# A minibinder for a thioredoxin family protein

The binder covers a surface made mostly of loops, with a little helix and strand, on its target, a thioredoxin family protein from Streptomyces.

Target sequence: MQFWAPWCGPCTRVTPIVEEVAAERAGVLDVVKINVDEEPGLADRHGVSSIPAFVVYADGAAVKAWTGAVPQPLLERNLGPFLR

Starting binder, 75 residues: HYFDLTIRFDEKKDRYIIDVFADGIHNVFFVKKKNLHLLESHLRKELSRRVARNVLRAVREVYGLKGIHRYRLPQ

Folding the sequences together gives this model.
């Protein structure tokens, strides 16, 4: 799950990187993007106060979360345990 | 070394948009004007104490002003 907004420059810049990582792991990682202005209730329930924000779900449970447009090595480190 | 900060007020949503680029990580905070008392805790969750304090100080300085305010601040 990725929280974003159209007015968030770093959100739009990180999106193709996340999509590339997801494409390399097709059938293992699906990306769901949440616009915080279209889904404010969902953003509030996840405690999202800064974007981009990321939540990894496995078996219906949140197993990892982070915020910010991080460098690709750190992005892959955060995702890596779940992309076997 | 320094971090980059941009502050603007979104009048349509009555909120501040706070763009912070520090330590290679880019965070964009958004907070309604009525909830500014929560901003420090939001910043401290994601940023170092020093960066968060400088961001909070800058937001307080531009309170009630229009336009885009850009800073390059020490960490």
């Amino acid at each position: 799950m990725q929280f974003w907004a159209p007015w968030c420059g770093p959100c739009t810049r990180v999106t193709p990187i996340v999509e590339e990582v997801a494409a390399e792991r097709a059938g293992v990682l699906d990306v769901v993007k949440i616009n915080v202005d279209e889904e404010p209730g969902l953003a509030d329930r996840h405690g999202v106060s800064s974007i981009p924000a990321f939540v990894v779900y496995a078996d219906g449970a949140a197993v990892k979360a982070w915020t910010g447009a991080v460098p690709q090595p750190l992005l892959e480190r955060n995702l890596g345990p779940f992309l076997r | 070394h320094y971090f980059d900060l941009t502050i603007r007020f979104d009048e349509k949503k009555d909120r501040y948009i706070i763009d912070v680029f520090a330590d290679g990580i880019h965070n964009v905070f958004f907070v309604k004007k009525k909830n500014l008392h929560l901003l420090e805790s939001h910043l401290r969750k994601e940023l170092s104490r020093r960066v968060a304090r400088n961001v909070l100080r800058a937001v307080r300085e531009v309170y009630g002003l229009k336009g885009i305010h850009r800073y390059r601040l020490p960490q």

All structures and outcomes here are model predictions, untested by experiment. Each mutant is built on and compared with the current lead, initially the starting binder. Target residues are labelled as such; all others are the binder's.

## The sheet and its surroundings

Q: Do leucine in place of Arg8 and asparagine in place of Arg15 improve predicted binding?

A: No, they make it far worse. Arg15, on strand 2, normally lies against target Trp7 and forms a salt bridge with target Asp37, while Arg8, on strand 1, grazes that tryptophan. The mutant cannot be placed reliably, so its contacts are unknown.

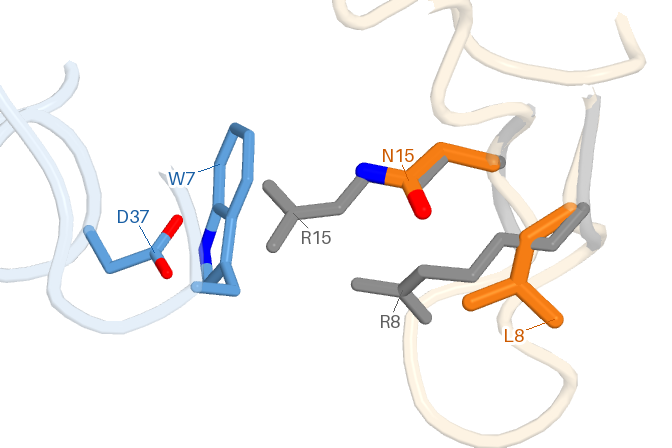
Leu8 and Asn15, overlaid on the earlier pose near target Trp7 and Asp37, with old side chains gray, new ones orange and target residues blue. The close-ups each come from a single predicted structure, whose polar contacts are dashed; the text follows the consensus of the predictions, so the two can differ.

Q: What does valine in place of Ala22 do to predicted affinity?

A: It leaves it about unchanged. Neither residue makes lasting target contact from this strand 2 position.

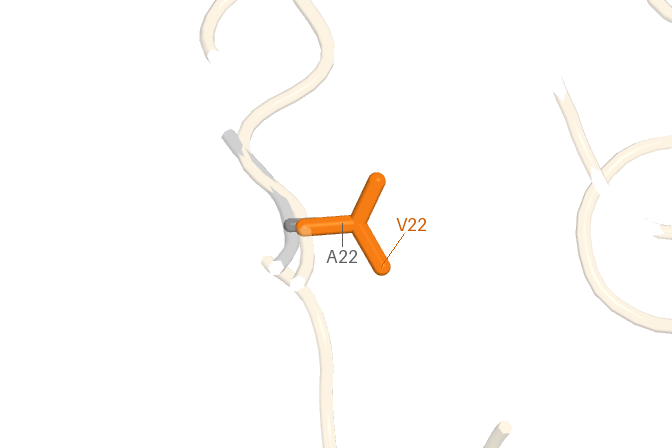
Valine in place of Ala22.

Q: With glycine in place of His26 and aspartate in place of Glu46, is modelled binding tighter or looser?

A: Tighter, and this becomes the current lead. On strand 3, Gly26 gives up packing against target Pro10 but keeps the backbone hydrogen bond to target Ala69. On helix 1, Asp46 retains the contacts with target Thr67 and adds a hydrogen bond to target Ser50, while Asn27 loses one to target Gly68. Either mutation could be responsible.

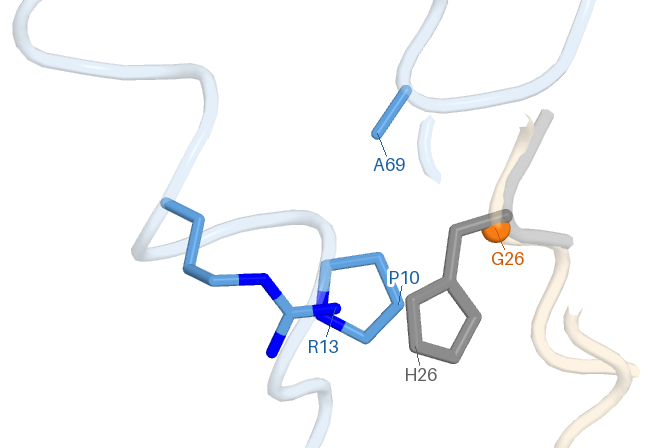
Glycine in place of His26, near target Pro10, Arg13 and Ala69.

Q: Does glycine in place of Asp23 improve predicted binding?

A: No, it is roughly neutral. This loop position has no persistent target contact either way.

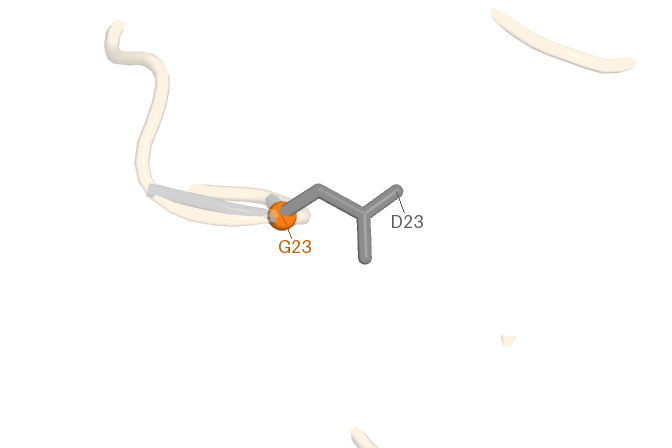
Glycine in place of Asp23.

Q: What do tyrosines in place of Arg15 and Ile25 do to computed affinity?

A: They lower it sharply. Tyr15 trades the salt bridge for hydrogen bonds to target Trp7 and Asp37, though Lys13 now pairs with that aspartate. On strand 3, position 25 shifts from target Gly68 and Val70 to target Val70, Pro71 and Leu74. The new contacts may be poor substitutes for the old.

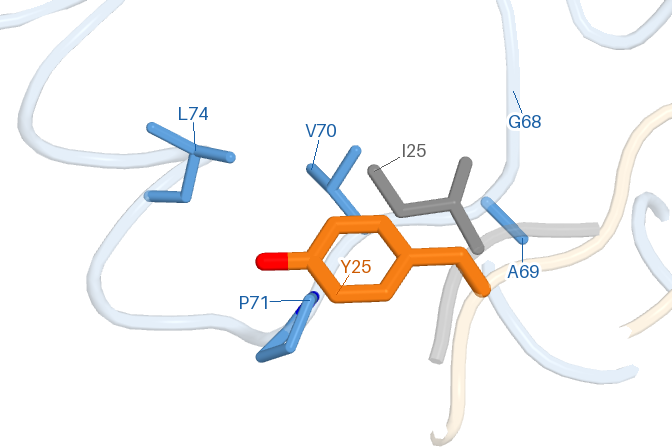
Tyrosine in place of Ile25, near target Gly68, Ala69, Val70, Pro71 and Leu74.

Q: With arginine in place of Asn27, is predicted binding tighter or looser?

A: Tighter, and the mutation is carried forward. This strand 3 residue keeps its hydrogen bond to target Thr67, adds one to that residue's backbone, and rests against target Thr67 and Gly68. Arginine's length and multiple donors probably let it pack and bond at once.

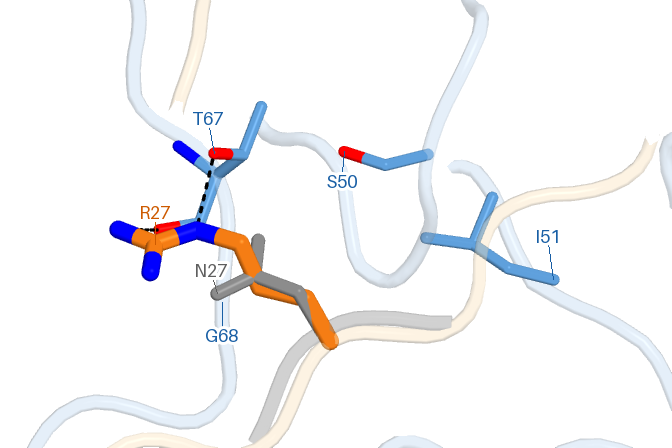
Arginine in place of Asn27, near target Ser50, Ile51, Thr67 and Gly68.

Q: Do glycine in place of His1 and valine in place of Ala22 improve modelled binding?

A: Yes, and both join the current lead. Neither the terminal residue nor position 22 steadily touches the target, before or after, so contacts do not explain the gain. Val22 alone is neutral in the starting binder, hinting at Gly1 or a combined effect.

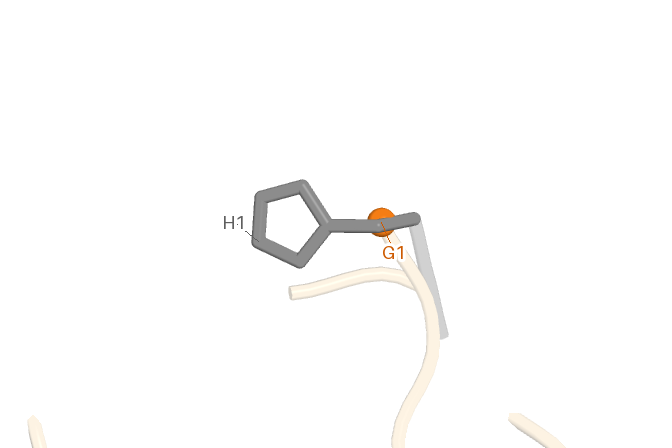
Glycine in place of His1.

## The helix and the residues around target Trp7

Q: What do threonines in place of Phe30 and Asp46 do to predicted affinity?

A: They lower it greatly. Phe30, on strand 3, nestles among target Trp7, Val36, Ser49, Ser50 and Ile51, with a backbone bond to target Ser49. The smaller Thr30 reaches only the tryptophan. Thr46 loses both hydrogen bonds, so either mutation may be costly.

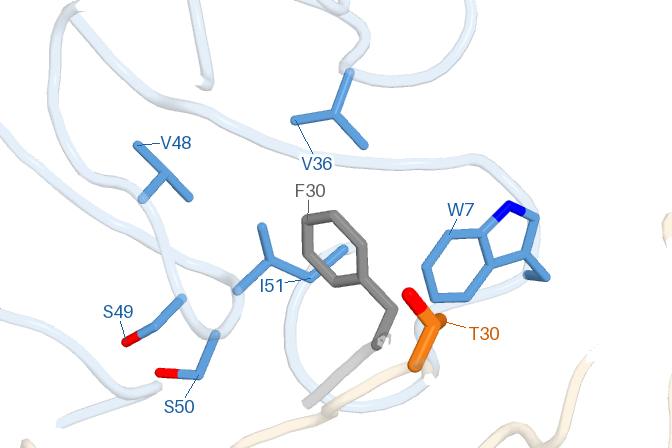
Threonine in place of Phe30, near target Trp7, Val36 and Val48 through Ile51.

Q: With methionine in place of Arg8 and leucine in place of Phe30, is computed binding tighter or looser?

A: Much looser. Leu30 keeps the backbone bond but packs against only target Trp7 and Ile51, suggesting an underfilled site. Met8 lacks steady contact, and Arg15 comes off the tryptophan.

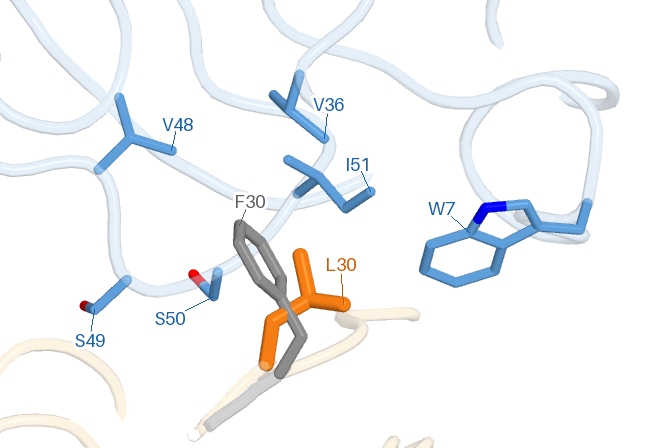
Leucine in place of Phe30, near target Trp7, Val36 and Val48 through Ile51.

Q: Do tyrosines in place of Arg8 and Asp46 improve predicted binding?

A: No, they make it far worse. Position 8 still only brushes target Trp7. Tyr46 leans on target Thr67 without aspartate's hydrogen bonds, and Arg27 loses its packing and backbone bond there. The ring may crowd this polar patch.

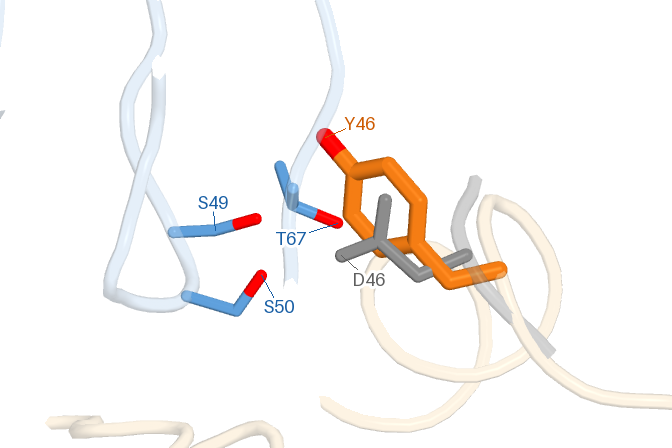
Tyrosine in place of Asp46, near target Ser49, Ser50 and Thr67.

Q: What do glutamate in place of Lys13 and leucine in place of Arg15 do to expected affinity?

A: They lower it. Loop position 13 loses its faint contact with target Asp37, while Leu15 forfeits the salt bridge and only skims target Trp7. Removing positive charge near an aspartate is a plausible cause.

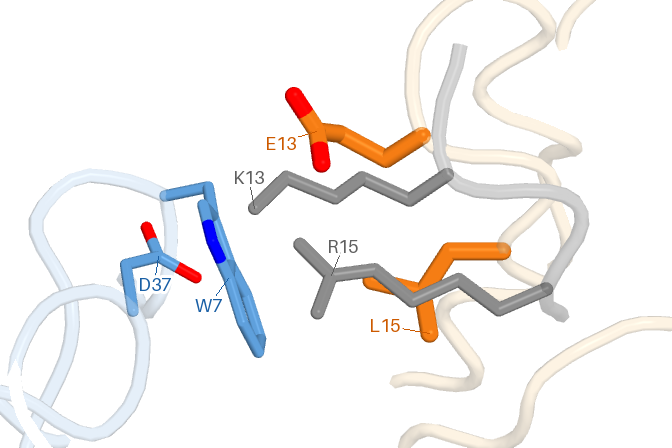
Mutated residues Glu13 and Leu15, with target Trp7 and Asp37.

## Strand 3 and its neighbours

Q: With valine in place of Gly26, is modelled binding tighter or looser?

A: Looser. Val26 keeps the backbone bond and gains contact with target Pro10, but Arg27 loses its hold on target Gly68 and the backbone of target Thr67. A branched side chain may displace its neighbour, so added packing need not help.

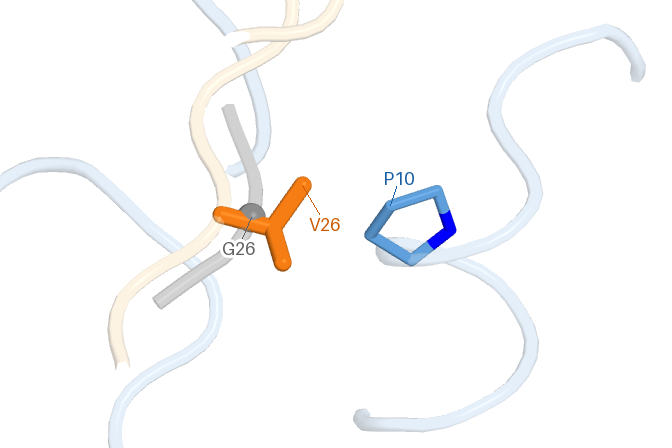
Valine in place of Gly26, beside target Pro10.

Q: Do glutamine in place of Gly24 and tryptophan in place of Phe30 improve predicted binding?

A: No, they are roughly neutral. Loop position 24 stays at the fringe of the interface. Trp30 loses the backbone bond to target Ser49 but keeps phenylalanine's packing partners, suggesting that aromatic coverage matters more than that bond.

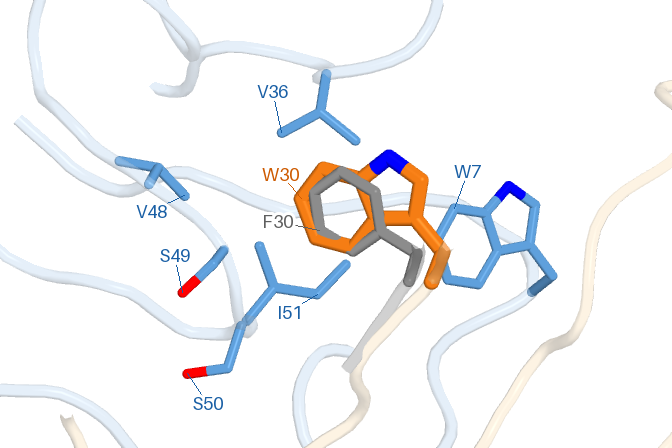
Tryptophan in place of Phe30, near target Trp7, Val36 and Val48 through Ile51.

Q: What do glutamate in place of Arg8 and isoleucine in place of Val28 do to computed affinity?

A: They lower it. Val28, on strand 3, fits against target Trp7, Cys8 and Pro10 and shares a backbone bond with target Ile51. Ile28 keeps all but the tryptophan contact, which Glu8 also loses. Added bulk or reversed charge could be responsible.

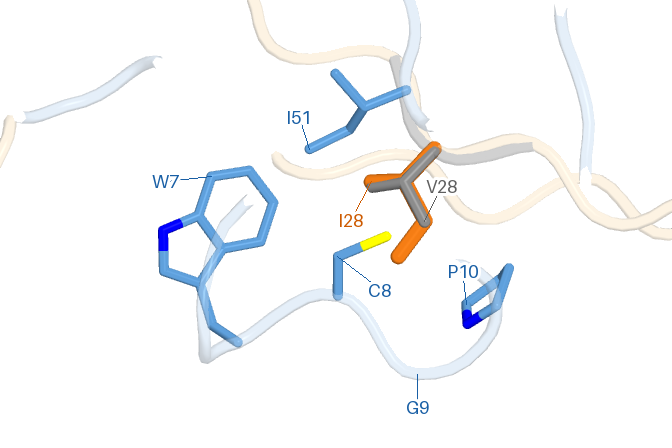
Isoleucine in place of Val28, near target Trp7 through Pro10 and Ile51.

Q: With valine in place of Ile17 and leucine in place of Phe30, is predicted binding tighter or looser?

A: Looser. Position 17, on strand 2, still meets target Trp7. Leu30 keeps its backbone bond but packs against only that tryptophan, which Arg15 leaves. Reduced packing again seems the likely cause.

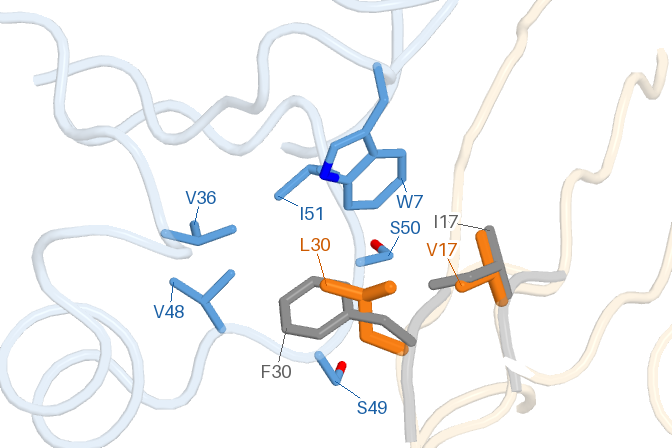
Mutated residues Val17 and Leu30, with target Trp7, Val36 and Val48 through Ile51.

Q: Do glutamine in place of Lys13 and asparagine in place of Asp19 improve modelled binding?

A: No, it stays about level. Gln13 drops a marginal contact with target Asp37, and position 19, on strand 2, still just grazes target Pro10. Neither charge appears essential.

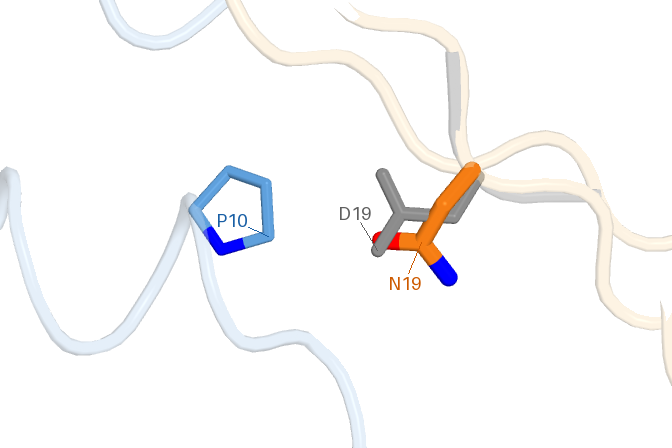
Asparagine in place of Asp19, near target Pro10.

Q: What do asparagine in place of Gly26 and leucine in place of Val28 do to predicted affinity?

A: They lower it. Leu28 keeps valine's contacts. Asn26 adds packing against target Pro10 while Arg27 loses its bond to the backbone of target Thr67. This echoes Val26, although leucine may contribute.

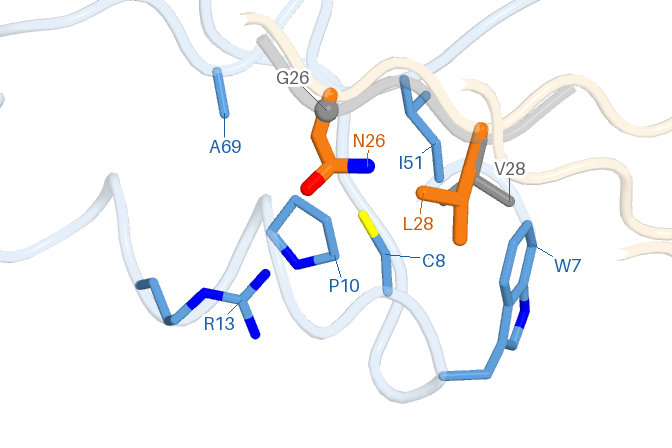
Mutated residues Asn26 and Leu28, with target Trp7, Cys8, Pro10, Arg13, Ile51 and Ala69.

Q: With glutamate in place of Arg8 and leucine in place of Phe30, is expected binding tighter or looser?

A: Looser. Leu30 touches only target Trp7 and loses its backbone bond, while Glu8 and Arg15 slip off that tryptophan. Leucine again seems a poor stand-in for the ring, though it is never tested alone.

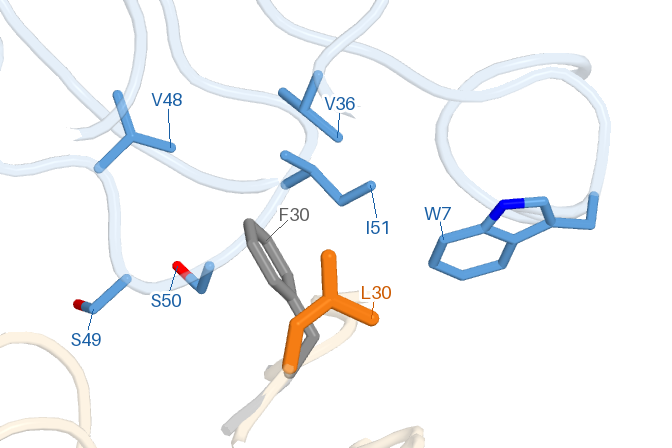
Leucine in place of Phe30, near target Trp7, Val36 and Val48 through Ile51.

Q: Do leucine in place of Ile17 and glutamine in place of Phe29 improve predicted binding?

A: No, they are roughly neutral. Leu17 preserves contact with target Trp7. On strand 3, Gln29 exchanges packing against target Ser50 for packing and hydrogen bonds with target Ser49, apparently an even trade.

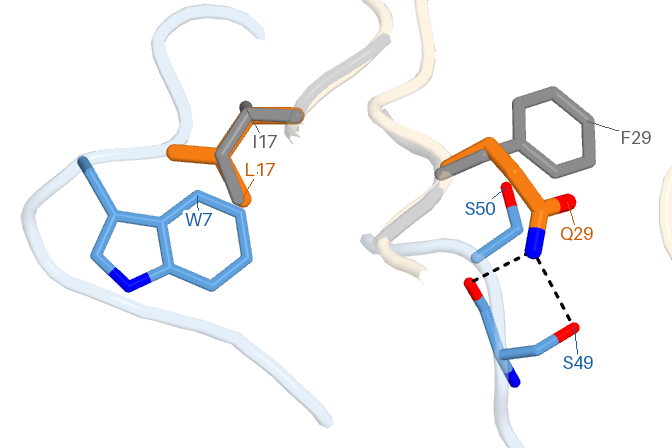
Mutated residues Leu17 and Gln29, with target Trp7, Ser49 and Ser50.

## The whole interface

The best design carries Gly1, Val22, Gly26, Arg27 and Asp46. It is predicted to bind far better than the starting binder, with a confidently modelled interface.

Final sequence: GYFDLTIRFDEKKDRYIIDVFVDGIGRVFFVKKKNLHLLESHLRKDLSRRVARNVLRAVREVYGLKGIHRYRLPQ

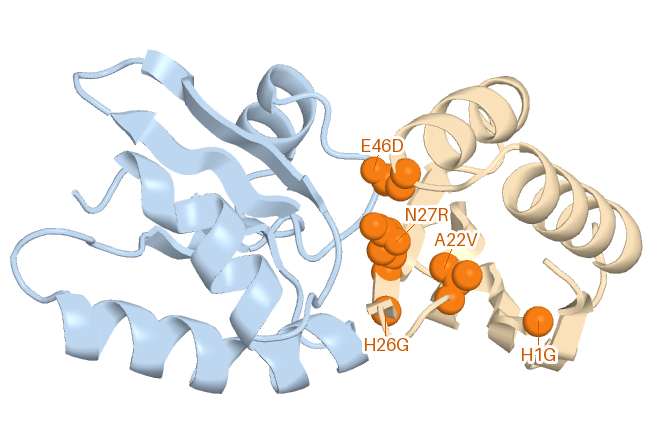
The final complex, with the target pale blue, the binder pale orange and mutated side chains as orange spheres.

The predictions favor a strand that makes backbone bonds to target Ala69, Ile51 and Ser49 through positions 26, 28 and 30. They prefer glycine at 26, compact valine at 28 and an aromatic ring at 30. Around this core, they favor Arg15 pairing with target Asp37, aliphatic side chains at 17 and 25, and Arg27 and Asp46 hydrogen bonding around target Thr67.

They argue against added bulk at 26 or 28, a smaller side chain at 30, and removing the charge at 15 or 46. Only the preferences at 26 and 27 rest on single mutations; the others are inferred from pairs.